User: How does the starting nanobody sit on its target, the restriction alleviation protein Lar from Lachnospiraceae?

Target: MRKEWIDIIPQIANDFDSIHQIKCPNCGKNEMEYIYIGDKKTKIGYLQIWCNECLKGIYVSRAVAPQNARFVTYDDDLKNIVPKYEFIEG

Starting nanobody: QVQLQESGGGLVQAGSSLRLACAATGSTLSIAFMGWYRQAPGKQRGMVAIITKGGLTFYADSVKGRFTISRDNAKNTVYLQMNSLKPEDTATYYCHAFDQSSDDPPGGLESYWGQGTQVTVSS

Predicted complex (target, then binder):
């Protein structure tokens, strides 16, 4: 299970809209979403990927946001942007 | 943790080839995939190529058909063969690894970056 979640990352690295074509590895629904949360200047921060249906997900530290990625800063109201999700276990 | 060392950059003429290498050392068993990103002056860092542990490859559209990523699993080294180089390929090329270690951060993944190697393609 964790491997399938990790493999989402290279699939969307070139084309962010591709996440909306990926079914959740846990529940199979088309409810996948992502966001980058990070430093405004460097764009370095956390990539979060989750399923809005089953509320499972993963995150990546020290990620660099691509130019067109959804990006918010640590000053934004994150609870309205990223739901509380559980980390996928291997 | 993981240390990444790039090599193989340089100054070449348009139409030439270069081969970049990136050796990973340290706690390399936890590396999920490796790849190359590049950054030209005034631009954000962008993906060039990624290779997974299982050998699947992904390429940016701008390099597809000209660049080939490969992996030597025994040495934890990835290579980027860059053919038919163009002035637009001029950039600092960074090696990247996704580490699935649970220690930093807990339950997550971590990106590691090399220091970069310069590729300059003159017309």
């Amino acid at each position: 299970m964790r491997k399938e979640w990790i493999d989402i990352i290279p699939q969307i690295a070139n084309d962010f809209d591709s996440i909306h074509q990926i079914k959740c590895p846990n529940c199979g629904k088309n409810e996948m979403e992502y966001i980058y949360i990070g430093d405004k200047k460097t764009k370095i921060g956390y990539l979060q990927i989750w399923c809005n249906e089953c509320l499972k997900g993963i995150y990546v530290s020290r990620a660099v946001a691509p130019q067109n990625a959804r990006f918010v800063t640590y000053d934004d109201d994150l609870k309205n942007i990223v739901p509380k999700y559980e980390f996928i276990e291997g | 943790q993981v240390q990444l060392q790039e090599s193989g950059g340089g100054l070449v003429q348009a139409g030439s080839s270069l081969r970049l290498a990136c050796a990973a050392t340290g706690s390399t068993l936890s590396i999920a995939f490796m790849g190359w990103y590049r950054q030209a002056p005034g631009k954000q860092r962008g993906m060039v190529a990624i290779i997974t542990k299982g050998g699947l490859t992904f390429y940016a559209d701008s390099v597809k058909g000209r660049f080939t990523i490969s992996r030597d699993n025994a040495k934890n080294t990835v290579y980027l063969q860059m053919n038919s180089l163009k002035p637009e390929d001029t950039a600092t090329y960074y090696c990247h690894a996704f580490d699935q270690s649970s220690d930093d951060p807990p339950g997550g993944l971590e990106s590691y970056w090399g220091q970069g190697t310069q590729v300059t393609v003159s017309s």

Reply: Numbering runs sequentially along each chain, without an antibody scheme. The binder's CDR3 lies along the target strand from Tyr59 to Arg62, pairing backbones with it. CDR1 and CDR2 rest on the target helix carrying Ile6, Ile9, Pro10 and Gln11, while the framework reaches target Asn14, Val64 and Gln67. All structures and binding effects here are computed predictions, not experimental measurements.

User: The first round changes Gly54 to Asp in CDR2 and Pro106 to Tyr in CDR3. Gly54 has no steady contact; Pro106's backbone hydrogen-bonds to target Tyr59. How does this look for binding?

Reply: Promising: predicted binding improves, making this the baseline, the best design so far. Asp54 forms a salt bridge with target Lys3, and Tyr106 packs against target Phe87. Either charge pairing or aromatic packing could explain the gain.

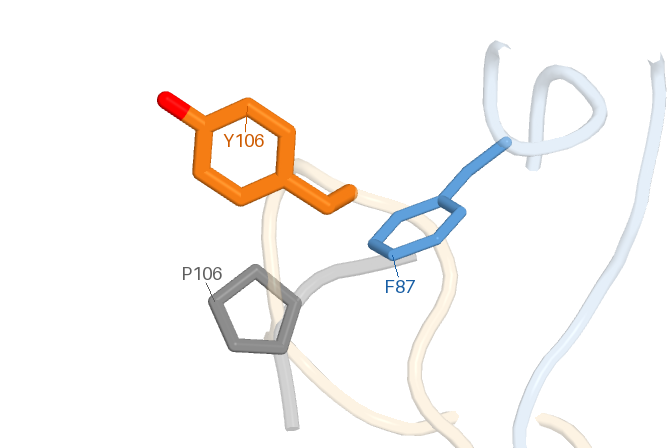
Pro106 to Tyr near target Phe87, with the old side chain gray, the new one orange and target residues blue. In every panel, a dashed line is a polar contact in that particular model; some don't hold up in repeat predictions, and the text doesn't count them.

User: Do Phe58 to Tyr, Pro105 to Arg and Gly108 to Glu weaken binding? Phe58 rests on target Pro10 and Gln11, Pro105 now has no steady contact, and Gly108 grazes target Arg2 and Tyr59.

Reply: No, they strengthen it in the prediction, and all three stay. Tyr58 keeps the same packing, Arg105 finds no steady partner, and Glu108 hydrogen-bonds to target Ser61. That bond may help, as may new backbone pairing between binder Arg45 and target Gln67.

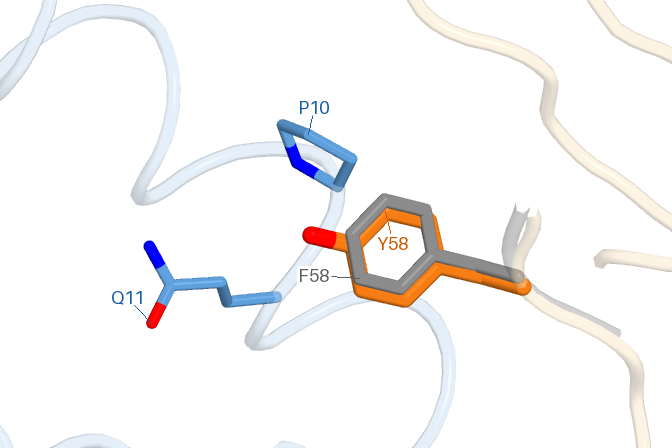
Phe58 to Tyr beside target Pro10 and Gln11.

User: If we change Ala32 to Leu in CDR1 and Gly107 to Leu in CDR3, do we lose affinity? Ala32 brushes target Ile6; Gly107 brushes target Ile58, Tyr59 and Phe87.

Reply: Yes, predicted affinity falls, so the baseline stands. Leu32 packs on target Ile6, while Leu107 meets target Arg2, Ile6 and Ile88, pairing backbones with the last. Binder Gln100 loses a hydrogen bond to target Arg2, but the contacts do not clearly explain the decline.

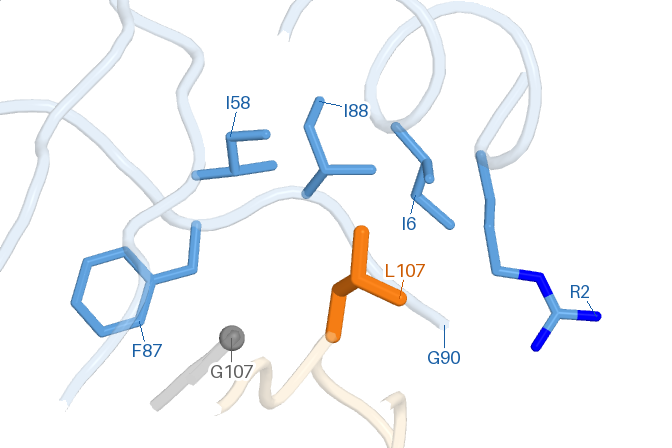
Gly107 to Leu among target Arg2, Ile6, Phe87 and Ile88.

User: How do Ile50 to Phe in CDR2 and Ser101 to Tyr in CDR3 look for binding? Ile50 sits against target Pro10, and Ser101 skims target Arg2.

Reply: Poor; predicted binding deteriorates sharply, and neither is kept. No reliable bound arrangement emerges, so there are no new contacts to read. One or both rings may be too bulky.

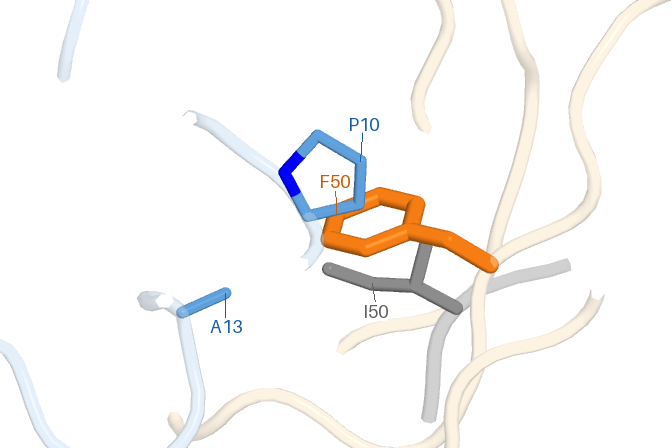
Ile50 to Phe near target Pro10 and Ala13.

User: Do Tyr58 to Val, Leu109 to Trp and Ser111 to Asp weaken binding? Tyr58 covers target Pro10 and Gln11. In CDR3, Leu109 touches target Ile58 and pairs backbones with target Tyr59 and Ser61; Ser111 also pairs with that serine.

Reply: Yes, predicted binding is far weaker, with no trustworthy pose, and the baseline holds. Bulk or charge may disturb the strand pairing, and valine may cover less of the helix.

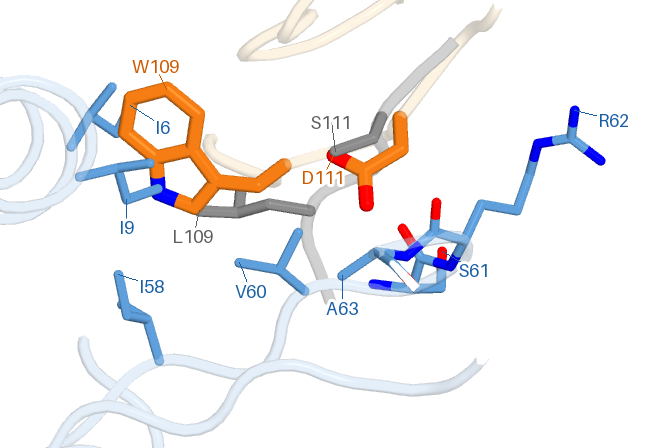
Leu109 to Trp and Ser111 to Asp, overlaid on the earlier pose, by target Val60, Ser61 and Arg62.

User: If we change Lys53 to Ser in CDR2 and Phe98 to Leu in CDR3, do we lose affinity? Lys53 has no steady partner; Phe98 packs against target Ile6, Ile9 and Val60.

Reply: No, we gain a great deal of predicted affinity, and both enter the baseline. Ser53 makes no lasting contact, and Leu98 retains only target Val60. Binder Ser101 gains a backbone hydrogen bond to target Arg2, and Tyr106 reaches target Glu89 and Gly90. Perhaps leucine lets CDR3 settle better, or removing the lysine eases repulsion from the target's basic N-terminus.

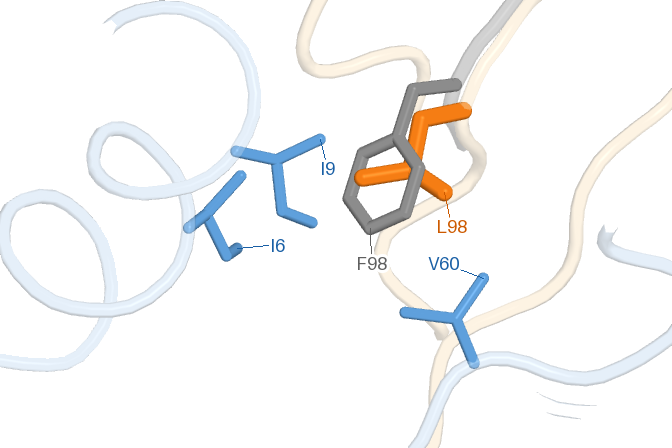
Phe98 to Leu beside target Ile6, Ile9 and Val60.

User: How do Asp54 to Glu, Gln100 to Met and Ser101 to Lys look for binding? Asp54 pairs with target Lys3, Gln100 leans on target Ile6, and Ser101 has that bond to target Arg2.

Reply: Unremarkable, with predicted binding about unchanged, so the baseline stays. Glu54 preserves the salt bridge. Met100 packs on target Arg2 and Ile6 and takes over the backbone bond, while Lys101 only grazes the arginine. The exchanges seem to balance.

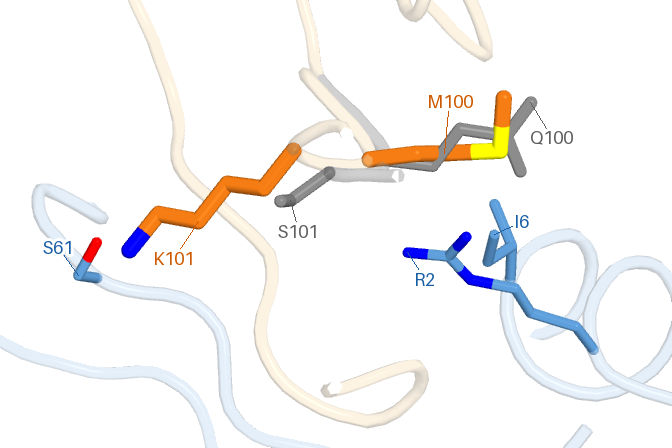
Gln100 to Met and Ser101 to Lys near target Arg2 and Ile6.

User: Do Thr28 to Ile and Gln100 to Asp weaken binding? Thr28, in CDR1, has no steady contact, and Gln100 touches target Ile6.

Reply: No, predicted binding looks unaffected, and neither is adopted. Ile28 finds no partner. Asp100 forms a salt bridge with target Arg2, possibly offset by the loss of Ser101's bond there and of Tyr106's packing on target Glu89 and Gly90.

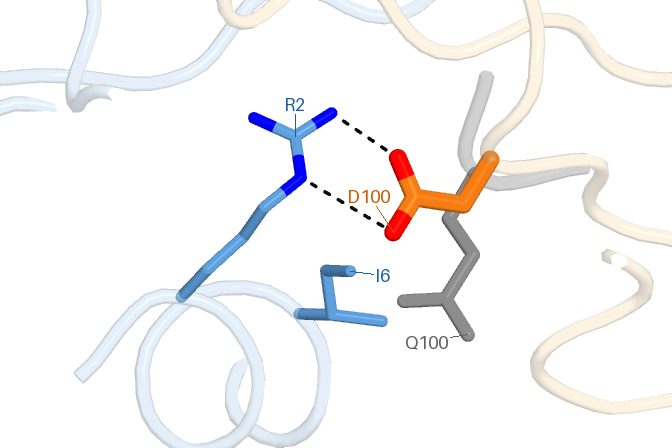
Gln100 to Asp beside target Arg2 and Ile6.

User: If we change Leu98 to Asn, Tyr106 to Arg and Leu109 to Gln, do we lose affinity? Leu98 touches target Val60, Tyr106 target Glu89 and Gly90, and Leu109 target Ile6, Ile58 and Val60.

Reply: Yes, predicted affinity falls, and we keep the baseline. Asn98 and Arg106 make only glancing contact. Gln109 keeps the backbone bonds but loses target Ile58. Polar amides probably suit this hydrophobic patch less well than leucines.

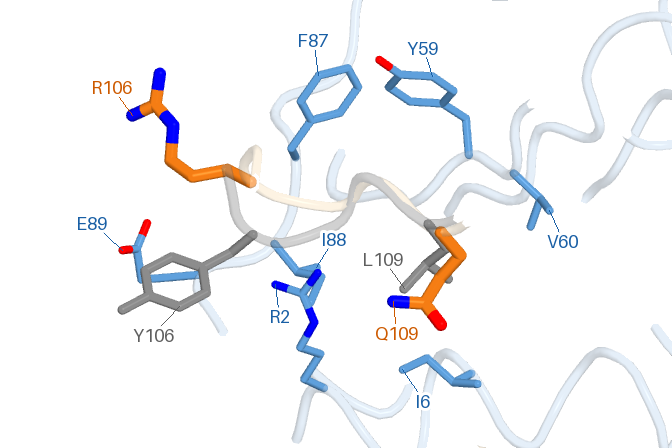
Leu109 to Gln and Tyr106 to Arg near target Ile6, Val60, Phe87 and Glu89.

User: How do Ile50 to Pro and Gly107 to Thr look for binding? Ile50 contacts target Pro10, and Gly107 pairs backbones with target Tyr59.

Reply: Poor; predicted binding drops steeply, and both are discarded. Pro50 still touches target Pro10, while Thr107 trades the backbone bond for packing on target Phe87. That loss may matter, and proline, lacking an amide hydrogen, could disrupt the binder's own strand.

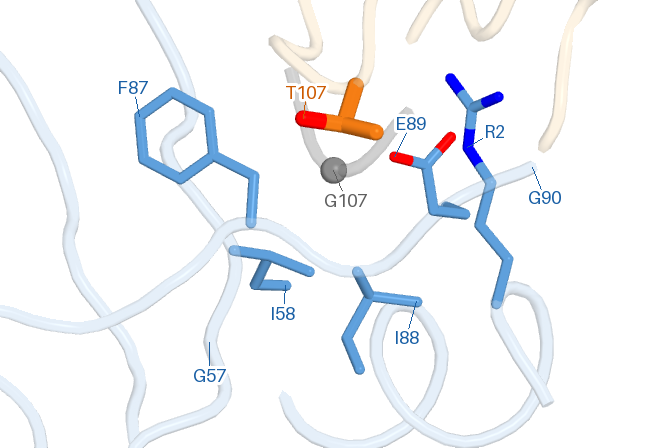
Gly107 to Thr near target Ile58, Phe87 and Ile88.

User: Do Glu108 to Leu and Leu109 to Val weaken binding? Glu108 now lies against target Tyr59 and Phe87, and Leu109 against target Ile6, Ile58 and Val60.

Reply: Yes, severely in the prediction, so neither stays. Leu108 loses target Phe87, though its backbone bonds to target Arg2. Val109 keeps the strand pairing but loses target Ile58 and an additional hydrogen bond to target Ser61. Valine may be too short for this patch.

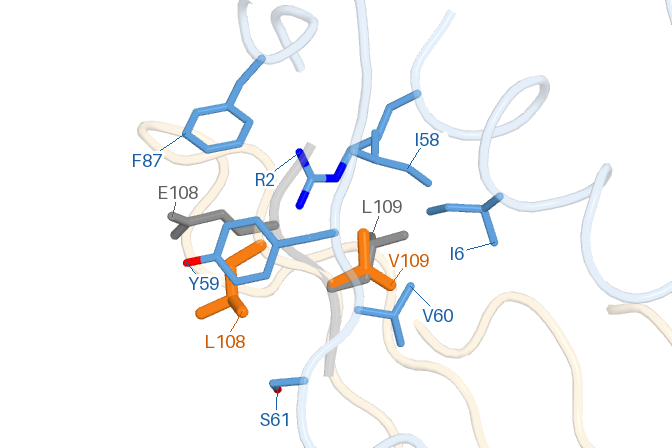
Leu109 to Val and Glu108 to Leu along target Ile58, Tyr59, Val60 and Ser61.

User: If we change Phe33 to Met, Asp54 to Asn and Tyr58 to Met, do we lose affinity? Phe33, in CDR1, covers target Ile6, Ile9 and Pro10. Asp54 pairs with target Lys3, and Tyr58 covers target Pro10 and Gln11.

Reply: Yes, predicted affinity falls a long way, leaving the baseline in place. Met33 keeps the same partners, but neutral Asn54 cannot form the salt bridge, and Met58 scarcely reaches the helix. Losing the charge and the tyrosine ring are plausible causes.

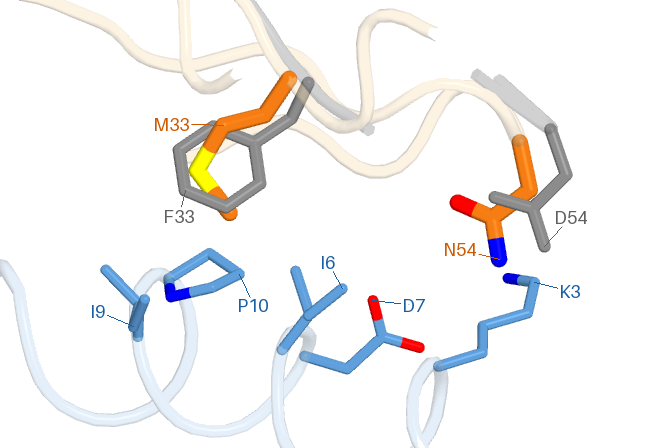
Phe33 to Met and Asp54 to Asn facing target Lys3, Ile6, Ile9 and Pro10.

User: How do Ser102 to Asn, Glu110 to Gln and Ser111 to Arg, all in CDR3, look for binding? Ser102 has no steady contact. Glu110 forms a salt bridge with target Arg62; Ser111 touches that arginine and pairs backbones with target Ser61.

Reply: Poor; predicted binding is far worse, with no dependable pose, and none is kept. Removing an acid and adding a positive charge beside target Arg62 could turn attraction into repulsion.

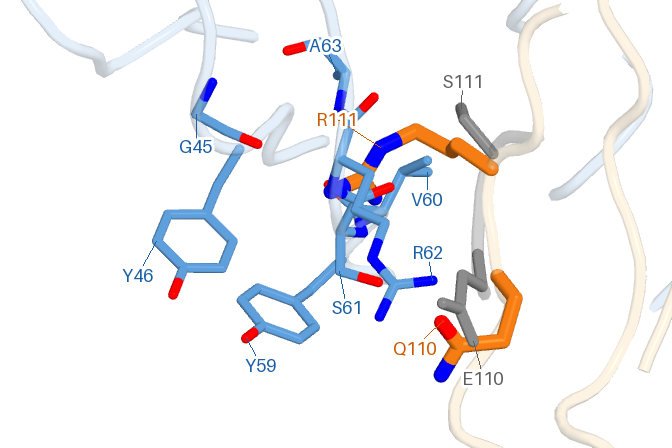
Ser111 to Arg and Glu110 to Gln, overlaid on the earlier pose, near target Ser61 and Arg62.

User: Do Phe33 to Ala, Gln100 to Asp and Gly107 to Leu weaken binding? Phe33 covers target Ile6, Ile9 and Pro10, Gln100 touches target Ile6, and Gly107 pairs with target Tyr59.

Reply: No, they strengthen predicted binding and form the new baseline. Ala33 makes no steady contact, and Asp100 forms a salt bridge with target Arg2. Leu107 packs against target Arg2, Ile6, Ile58 and Ile88, pairing backbones with Ile88. Binder Thr52, Tyr58 and Leu98 gain packing on the helix. Leu107 fared worse alongside Leu32 and Phe33, so perhaps it needs a less bulky CDR1, though no variant isolates this.

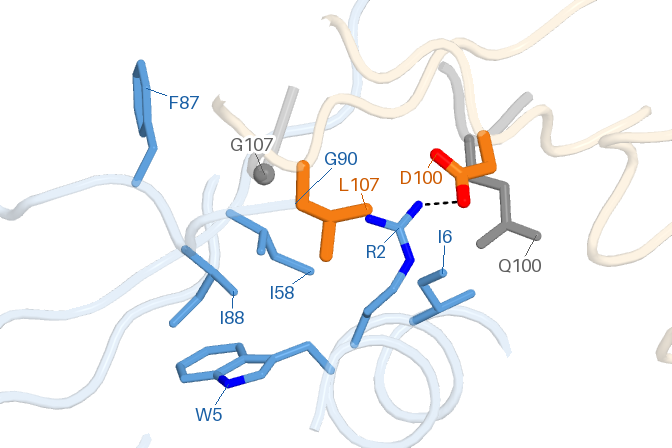
Gly107 to Leu and Gln100 to Asp among target Arg2, Ile6, Ile58 and Ile88.

User: If we change Ser102 to Tyr, Glu110 to Thr and Ser111 to Thr, do we lose affinity? Ser102 now hydrogen-bonds to target Arg2, Glu110 pairs with target Arg62, and Ser111 with target Ser61.

Reply: Yes, predicted affinity falls, and the baseline stands. Tyr102 swaps its hydrogen bond for packing. Both threonines hydrogen-bond to target Ser61, which probably does not repay the lost salt bridge with target Arg62.

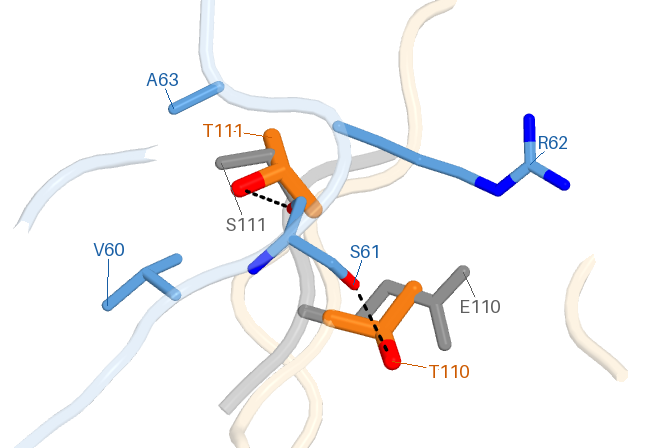
Ser111 to Thr and Glu110 to Thr beside target Ser61 and Arg62.

User: How do Tyr58 to Val, Leu98 to Ser and Ser111 to Leu look for binding? Tyr58 spans target Pro10, Gln11 and Asn14, Leu98 touches target Ile9 and Val60, and Ser111 lies along target Ser61 and Arg62.

Reply: Poor; predicted binding deteriorates greatly, and all are dropped. Val58 keeps only target Pro10, and Ser98 has no steady contact. Leu111 reaches target Val60 and Ala63, apparently too little to offset the packing lost by the shortened side chains.

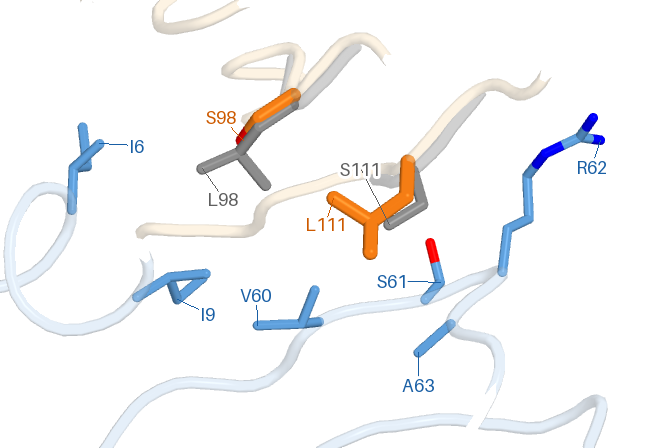
Ser111 to Leu and Leu98 to Ser near target Ile9, Val60 and Ala63.

User: Do Tyr106 to Ala, Glu108 to Pro and Ser111 to Arg weaken binding? Tyr106 rests on target Phe87 and Glu89, Glu108 on target Tyr59, and Ser111 pairs with target Ser61.

Reply: Yes, predicted binding is much weaker, so the baseline remains. Ala106 keeps only target Phe87, and Pro108 touches target Tyr59 and Ser61. Arg111 meets target Val60 but loses the backbone pairing, and binder Arg45 releases target Gln67. This end of the interface seems to loosen.

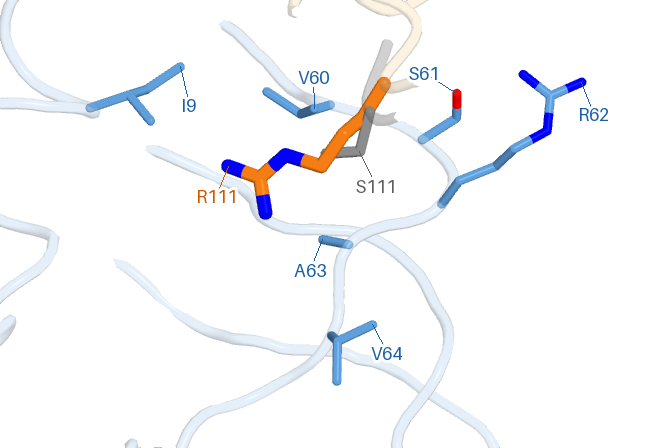
Ser111 to Arg near target Val60, Ser61 and Arg62.

User: Which design is best overall, and what does this target want?

Reply: The design from the round introducing Ala33, Asp100 and Leu107 is best, with a confidently modelled interface and far better predicted binding than the start.

Final nanobody: QVQLQESGGGLVQAGSSLRLACAATGSTLSIAAMGWYRQAPGKQRGMVAIITSDGLTYYADSVKGRFTISRDNAKNTVYLQMNSLKPEDTATYYCHALDDSSDDRYLELESYWGQGTQVTVSS

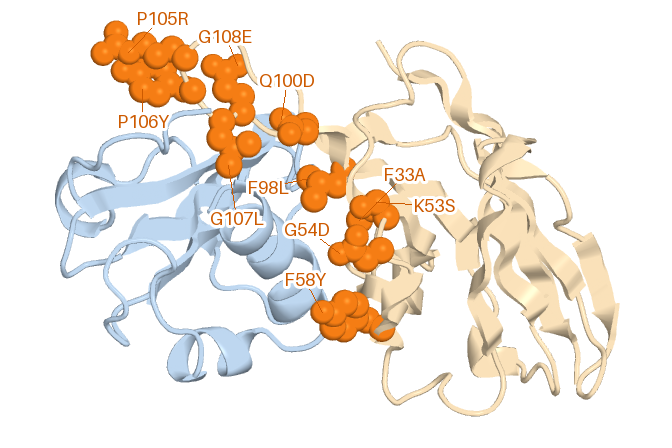
The final complex, with the target pale blue, the binder pale orange and side chains that differ from the start as orange spheres.

Replacements always come in groups, so individual preferences are inferences. The predictions favor a CDR3 whose Leu109 and small Ser111 pair backbones with the target strand at Tyr59 and Ser61. They favor leucines at binder positions 98 and 109 against target Ile6, Ile9 and Val60, and another at 107, when accompanied by Ala33 and Asp100, reaching target Ile88. Binder Ile50 and aromatic Tyr58 cover target Pro10, while Tyr106 rests on target Phe87 and Glu89.

Around that packing, they favor acids facing the target's positive charges: binder Asp or Glu at 54 for Lys3, Glu110 for Arg62 and, less decisively, Asp100 for Arg2. They disfavor designs that neutralize position 54 or 110, enlarge Ser111, put polar residues at 98 or 109, resize Leu109, remove the rings at 58 or 106, or place Phe or Pro at 50.